Mutating an antibody against a Bacillus ArsR-type protein

The target is an HTH arsR-type domain-containing protein from Bacillus: MKNAFYTNPKELERVAEVVRALAHPVRLQIVRQIIKNNSLNVSELQRYLAIPQPTVSQYLGKLKLHKVVACERKGLEVFYRVDDEKVKQTLKILIG

The starting antibody Fv, with its heavy and light chains each numbered sequentially, is: VH: QVQLVQSGAEVKKPGASVKVSCKGSGYTFTKHFMHWVRQAPGQRLEWIGEIQPRFGDTRYNQKFKGRVTLTVDISASTAYMELSSLRSEDTAVYYCARYNVTYDALDIWGQGTLVTVSS VL: DVVMTQSPLSLPVTPGEPASISCRSSQSLLTNGVYNDLNWYLQKPGQSPQLLIYGVSNRFSGVPDRFSGSGSGTDFTLKISRVEAEDVGVYYCMQDLPLPWTFGQGTKVEIK

The two are predicted to dock like this:
Amino acid sequence: MKNAFYTNPKELERVAEVVRALAHPVRLQIVRQIIKNNSLNVSELQRYLAIPQPTVSQYLGKLKLHKVVACERKGLEVFYRVDDEKVKQTLKILIG
Amino acid sequence: QVQLVQSGAEVKKPGASVKVSCKGSGYTFTKHFMHWVRQAPGQRLEWIGEIQPRFGDTRYNQKFKGRVTLTVDISASTAYMELSSLRSEDTAVYYCARYNVTYDALDIWGQGTLVTVSS
Amino acid sequence: DVVMTQSPLSLPVTPGEPASISCRSSQSLLTNGVYNDLNWYLQKPGQSPQLLIYGVSNRFSGVPDRFSGSGSGTDFTLKISRVEAEDVGVYYCMQDLPLPWTFGQGTKVEIK
């Protein structure tokens, strides 16, 4: 009859890459702060986390590569947001 | 052990200024915003402002605009709040408090500094 | 400014009995459908405020599990399942979403 337990192998690979992108304490904090504040640019993240801009940019690049964050250019600034509701809920469940 | 130790009580006349110090120890001073909050006798807590010690960024409650200045001395791990043009309603206990982004909250508070403004 | 309104303002309690404190904000504190920027502080007699609950429901380090927080949007509650003598003091809710950050009036919990 129907196989309700079949799992798409490509979906598992996609989810694993998202989890790996989040598996770092500073990247988790970046994502949480963006969710809390709707969107943030690099300068605001530097301010909040007290870390250098190149480090923030590197972590945002990894998060963006795996679609954990999305960005939008507003004038000369790039703002980051989290659109994935599952990511938002995961952060809430794991960290609060 | 993380602690914030504030300067002693002050008595001031109306129109004067006061500068309260807050020395942090037991943590990396530059990694946390320092906030200032006051409590007048019998009143609720009132947020004054914040400063990021590493970058010097400040934000202030507009109620105090033009009268409050937050500064830091990184080498001394000390934050300062200066309030000018004092009035009798500025009589309060002034607290410094560390913001911790892990909790998004003020996790460590100083002991408070009583500032009394009387003629 | 976001107005934070606590109820009751005075709460005499017999030791061992429950206590419940309400906090209402004048606008929603809910961000992205998941975060509410609402914290609870306790100021014991003669002491500075201390963090009790962060992010609505998370107990700070060393806070007993008889304390619990709940709520979302504009309505929040702090509960103490069994009040002990060491729990006396003034409880404040605080919002840290829009500036200025604002506190409730405080709820004085005392032993009757």

All structures and binding effects here are predicted by computation, not measured in a lab.

What does heavy R59K do? Heavy Arg59 sits close to target Arg47, one positive charge beside another. Predicted affinity falls relative to the starting design, which remains the running best. The lysine variant cannot be placed reliably on the target, so there are no contacts to explain the loss.

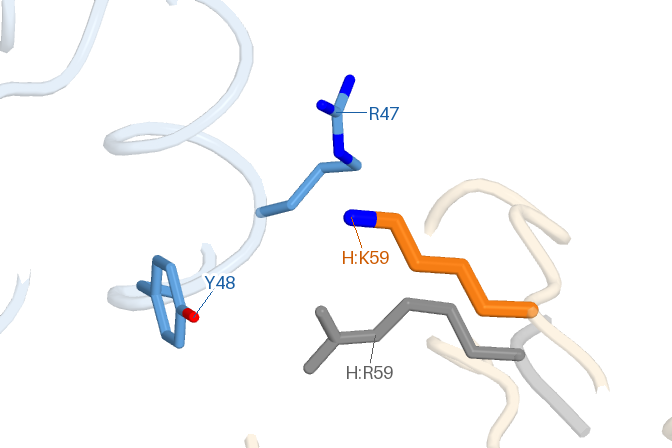
Heavy R59K beside target Arg47 and Tyr48, with the old side chain in gray, the new one in orange and target residues in blue. The close-ups each come from a single predicted structure, whose polar contacts are dashed; some don't hold up in repeat predictions, and the text doesn't count them.

How does heavy F55Q fare? The ring of heavy Phe55, in CDR-H2, rests against target Gln46 and Arg47. The predicted effect is negative. No dependable binding arrangement emerges, though a flexible, polar glutamine is plausibly a poor substitute for a broad aromatic surface.

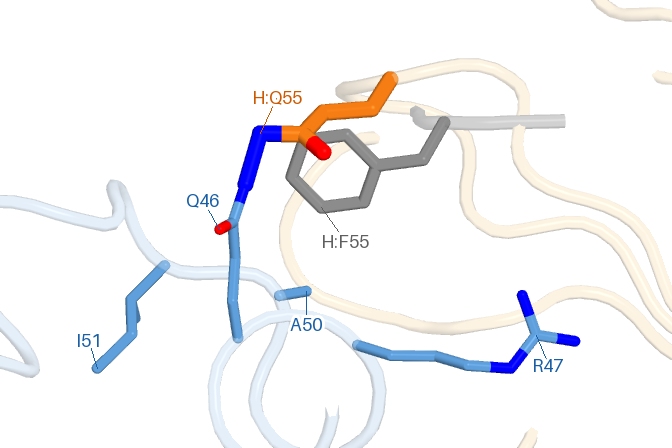
Heavy F55Q with target Gln46, Arg47, Ala50 and Ile51.

What happens with heavy V101I? In CDR-H3, Val101 touches target Gln29 and hydrogen-bonds through its backbone to Gln29 and Arg32. Predicted affinity rises, making this the running best. Ile101 keeps the Gln29 packing and the Arg32 bond, and also reaches target Tyr48. That added nonpolar contact probably outweighs the hydrogen bonds lost to Gln29 and between light Asn32 and target Asn38.

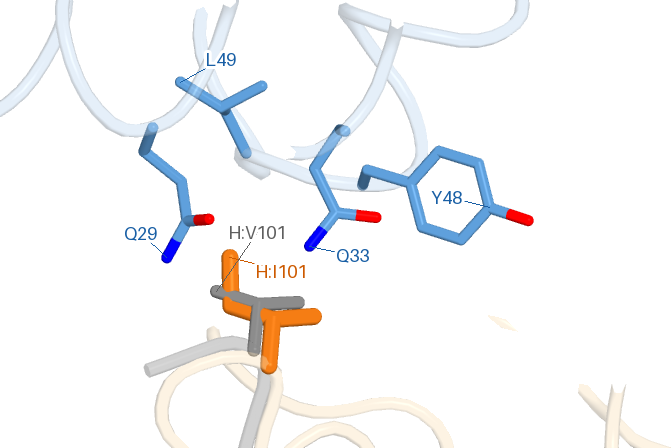
Heavy V101I among target Gln29, Gln33, Tyr48 and Leu49.

What comes of removing a charge with light D37N? Light Asp37, in CDR-L1, lies against target Lys36 and forms a salt bridge with it. Predicted affinity increases, and the mutation is kept. Asn37 hydrogen-bonds to Lys36 instead, light Thr31 gains a bond to the backbone of target Ile35, and heavy Tyr99 meets target Tyr48. Heavy Glu50 and Asp104 lose salt bridges to target Arg47 and Lys36, respectively. With light Asp96 already pairing with that lysine, a neutral partner may suit it better than another acid.

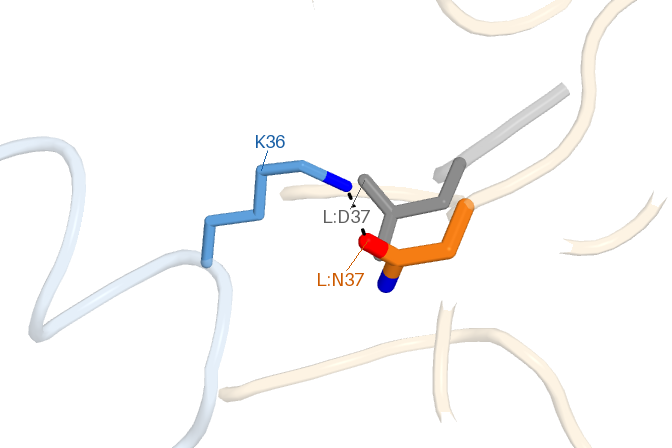
Light D37N next to target Lys36.

And what of adding a charge with light N32D? Light Asn32 nestles against target Ile35 and Lys88, hydrogen-bonding to Lys88 and to the Ile35 backbone. Predicted affinity decreases. Asp32 gains a salt bridge to Lys88 and a backbone-mediated bond to target Asn38, but the Ile35 bond disappears, and heavy Tyr99 leaves target Tyr48. The position likely needs the amide's hydrogen-bond donor, which aspartate lacks.

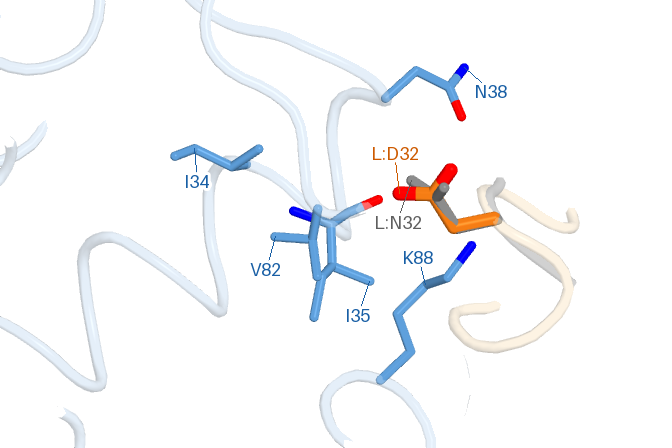
Light N32D with target Ile34, Ile35, Asn38, Val82 and Lys88.

How does the interface respond to heavy D104G? Heavy Asp104 forms a salt bridge with target Arg32, hydrogen-bonds to Gln33 and touches Lys36. Predicted affinity is about level, so the running best keeps its aspartate. Glycine makes no lasting contact with the target, but heavy Ile101 now touches target Gln33 and light Asn37 settles against Lys36. These gains may compensate, or the aspartate's bonds may barely repay the cost of shedding its water.

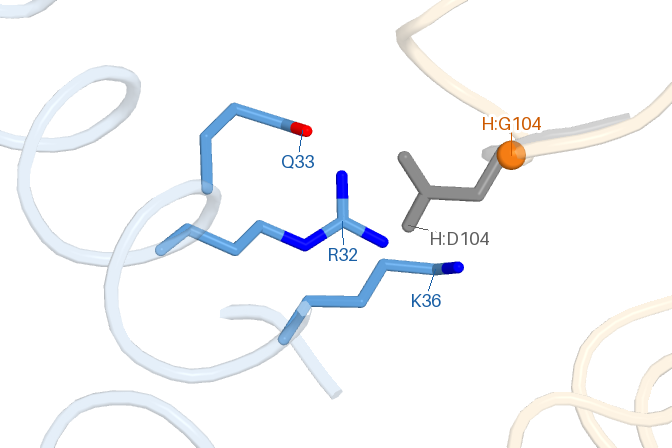
Heavy D104G near target Arg32, Gln33 and Lys36.

What does a bulky ring do in light D96W? Light Asp96, in CDR-L3, makes a salt bridge with target Lys36. The predicted effect is roughly neutral, and the mutation is not kept. Trp96 lies along Lys36, heavy Asp104 takes over the charge pairing, and light Leu97 reaches target Asn37. Hydrogen bonds from heavy Ile101, light Thr31 and light Asn37 are lost, so the changes appear to cancel.

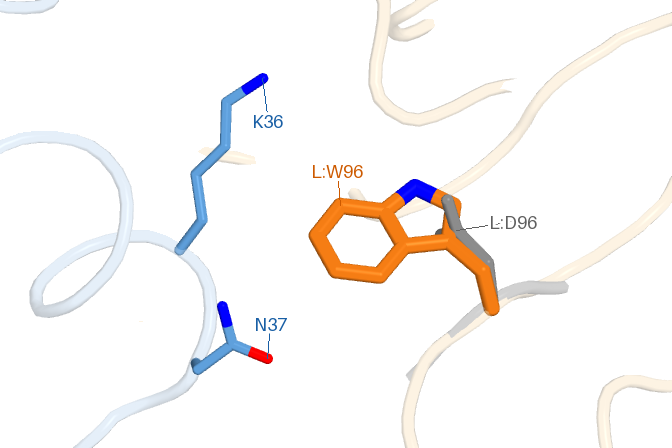
Light D96W with target Lys36 and Asn37.

Where does light N32L lead? Light Asn32 still holds target Lys88 and the Ile35 backbone by hydrogen bonds. Predicted affinity falls in this round. The antibody binds in a different orientation, with Leu32 against target Val26, Gln29, Leu49 and Ile51. Like aspartate, leucine has no side-chain donor, which suggests that the amide helps anchor the original arrangement.

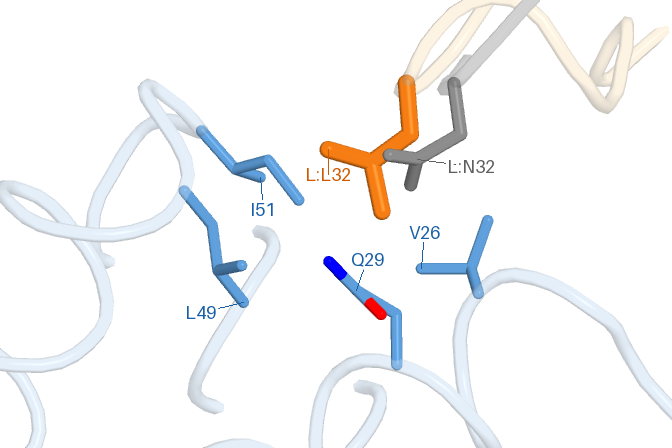
Light N32L with target Val26, Gln29, Leu49 and Ile51, the previous antibody overlaid on the new pose.

How does leucine compare with phenylalanine in heavy F55L? In the running best, heavy Phe55 spans target Gln46, Arg47, Ala50 and Ile51. The mutation has a negative predicted effect. Leu55 reaches only Arg47, and although heavy Glu50, Arg59 and Ile101 gain contacts, heavy Tyr99 loses target Tyr48. Together with the glutamine result, this suggests that the ring's breadth matters and hydrophobicity alone is not enough.

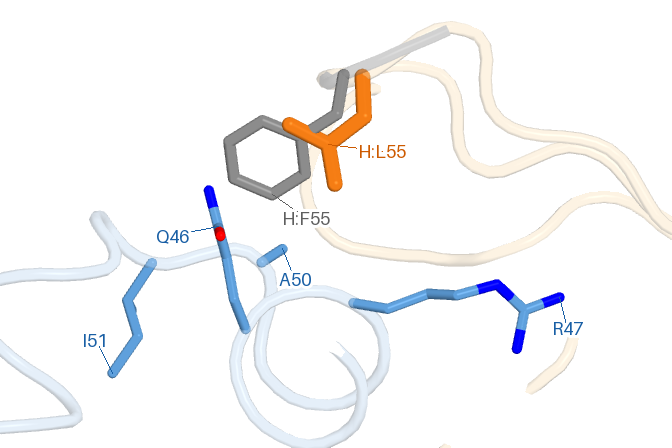
Heavy F55L beside target Gln46, Arg47, Ala50 and Ile51.

What if light T31V trades a hydroxyl for a methyl? Light Thr31 hydrogen-bonds to the backbone of target Ile35 and Lys36, and touches Lys36 and Asn38. The result is a decrease in predicted affinity. The antibody docks differently, bringing Val31 against target Val26. Since threonine and valine are nearly the same shape, the missing hydroxyl is the likely cause.

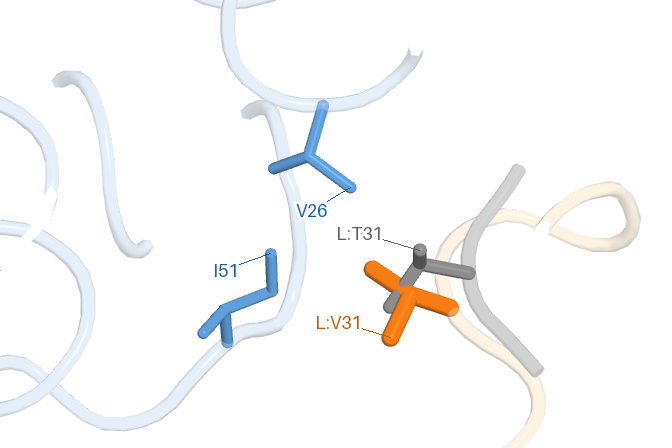
Light T31V with target Val26 and Ile51, the previous antibody overlaid on the new pose.

What is the effect of heavy I101P? Heavy Ile101 leans on target Gln29 and Tyr48 while its backbone bonds to Arg32. Predicted affinity falls sharply. Pro101 preserves the backbone bond but none of the packing. Heavy Asp104 also exchanges its bonds to target Arg32 and Gln33 for a Lys36 salt bridge, and heavy Phe55 leaves target Arg47. Proline probably both lacks isoleucine's reach and distorts the loop here.

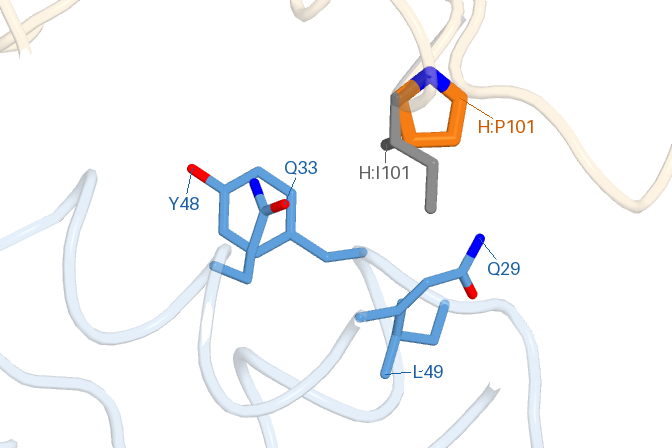
Heavy I101P among target Gln29, Gln33, Tyr48 and Leu49.

How does heavy F33L play out? Heavy Phe33, in CDR-H1, sits against target Arg47 and Tyr48. The predicted effect is positive, and leucine joins the running best. Leu33 touches the same residues, while heavy Glu50 regains its Arg47 salt bridge and heavy Gln52 and Phe55 reach target Ala50 and Pro52, respectively. The smaller side chain may let CDR-H2 sit better, even though Phe55 gives up Arg47 and heavy Asp104 releases target Arg32 and Gln33.

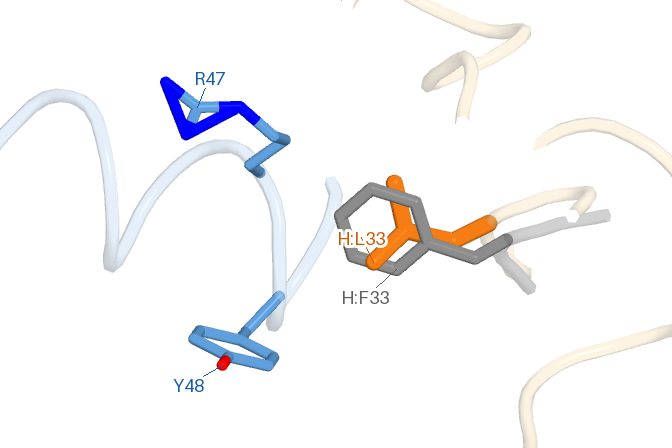
Heavy F33L next to target Arg47 and Tyr48.

What does proline do in heavy D104P? At this stage, heavy Asp104 rests on target Lys36 and forms a salt bridge with it. Predicted affinity rises, and the mutation is carried forward. Pro104 stays against Lys36 without the charge, and light Tyr35 loses contact with target Lys92. The glycine round suggests that the acid is dispensable, and proline may add loop rigidity and a packing surface that glycine cannot.

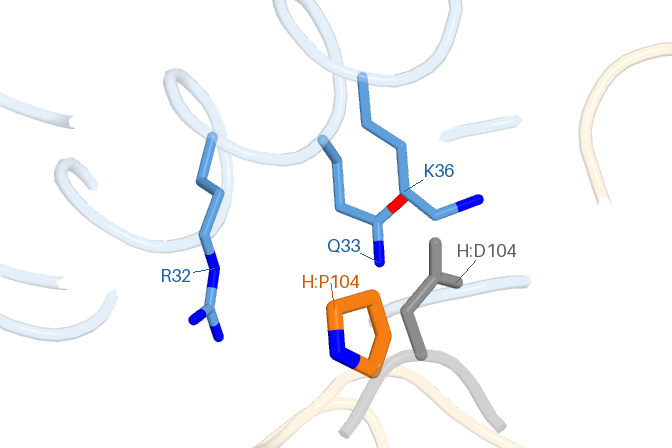
Heavy D104P with target Arg32, Gln33 and Lys36.

What follows from light Y35M? Light Tyr35 now touches only target Lys36. Predicted affinity hardly moves, so tyrosine stays. Met35 contacts target Arg32 and Ile35 as well as Lys36, but the cost of ordering its flexible side chain may offset the wider reach.

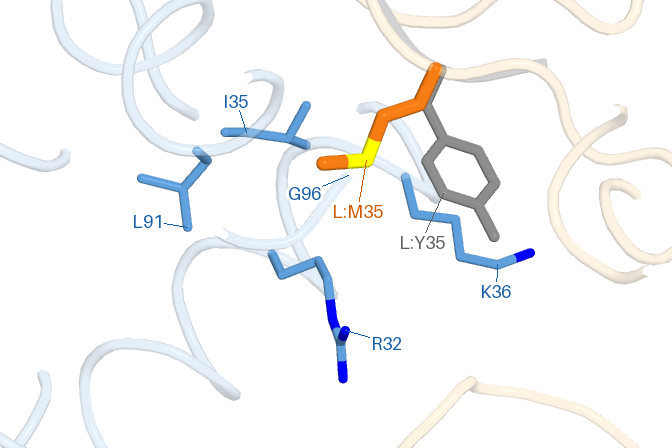
Light Y35M among target Arg32, Ile35, Lys36, Leu91 and Gly96.

How does the design respond to heavy R59Y? Heavy Arg59 lies against target Arg47 despite their like charges, and now hydrogen-bonds to target Tyr48. Predicted affinity decreases. Tyr59 touches and hydrogen-bonds to Arg47, but the Tyr48 bond goes, as do the salt bridge from heavy Asp57 to Arg47 and the bond from heavy Tyr99 to target Gln33. Given the lysine result, arginine's guanidinium group may support this polar network in a way that charge alone does not.

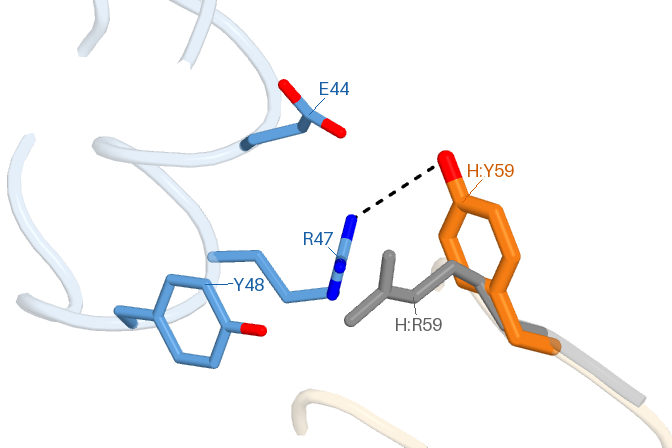
Heavy R59Y beside target Glu44, Arg47 and Tyr48.

What happens when heavy Q52E turns an amide into an acid? Heavy Gln52 hydrogen-bonds to the backbone of target Arg47 and touches Arg47 and Ala50. The predicted effect is strongly negative. Glu52 still touches Arg47, but loses the backbone bond and forms no salt bridge. Heavy Arg54 comes away from target Pro52, and heavy Phe55 from target Ala50 and Ile51. Glutamate cannot donate a hydrogen bond to a backbone carbonyl, which probably unseats this part of CDR-H2.

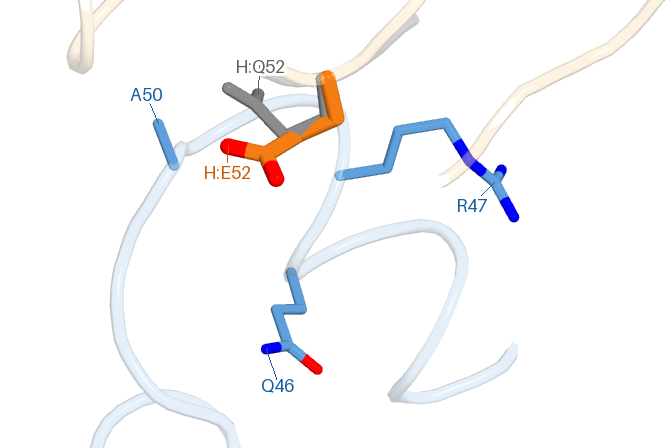
Heavy Q52E with target Gln46, Arg47 and Ala50.

The best design overall carries heavy F33L/V101I/D104P and light D37N. Its predicted affinity is far above that of the starting design, and its interface is modelled with confidence. Its sequence is: VH: QVQLVQSGAEVKKPGASVKVSCKGSGYTFTKHLMHWVRQAPGQRLEWIGEIQPRFGDTRYNQKFKGRVTLTVDISASTAYMELSSLRSEDTAVYYCARYNITYPALDIWGQGTLVTVSS VL: DVVMTQSPLSLPVTPGEPASISCRSSQSLLTNGVYNNLNWYLQKPGQSPQLLIYGVSNRFSGVPDRFSGSGSGTDFTLKISRVEAEDVGVYYCMQDLPLPWTFGQGTKVEIK

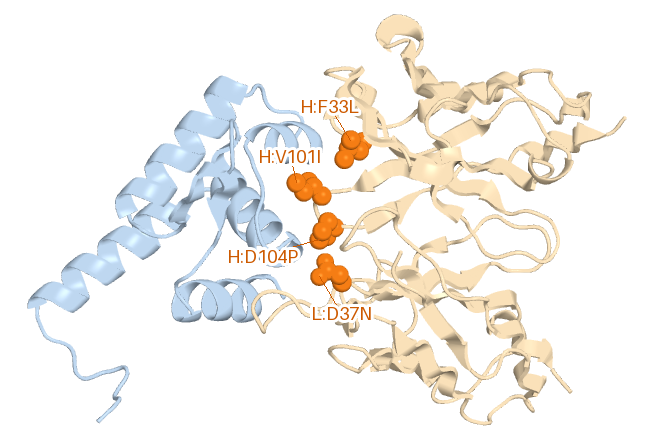
The whole final complex, with the target in pale blue, the antibody in pale orange and the side chains that differ from the start as orange spheres.

So what does this target want from a binder? Along target Gln46 to Pro52, the predictions favor a broad aromatic ring at heavy 55, leucine over phenylalanine at heavy 33, and an amide at heavy 52 that can bond to the target backbone. Heavy Glu50 and Asp57 pair with target Arg47, and arginine is preferred at heavy 59 despite its charge. Near target Gln33, Tyr48 and Leu49, heavy 101 does best with a hydrophobic side chain of isoleucine's reach.

Around target Lys36, the predictions favor mixed partners over a cluster of acids: asparagine at light 37 and proline at heavy 104, with light Asp96 supplying the salt bridge. Light 35 and 96 each tolerate the substitution tried, whereas the hydroxyl of light Thr31 and the amide of light Asn32 appear to hold CDR-L1 to the target backbone.

The predictions argue against removing those backbone-binding donors, shrinking heavy 55 or placing proline at heavy 101. They also discourage adding an acid simply because a target lysine or arginine is nearby: at both light 32 and heavy 52, the neutral amide gives the higher predicted affinity.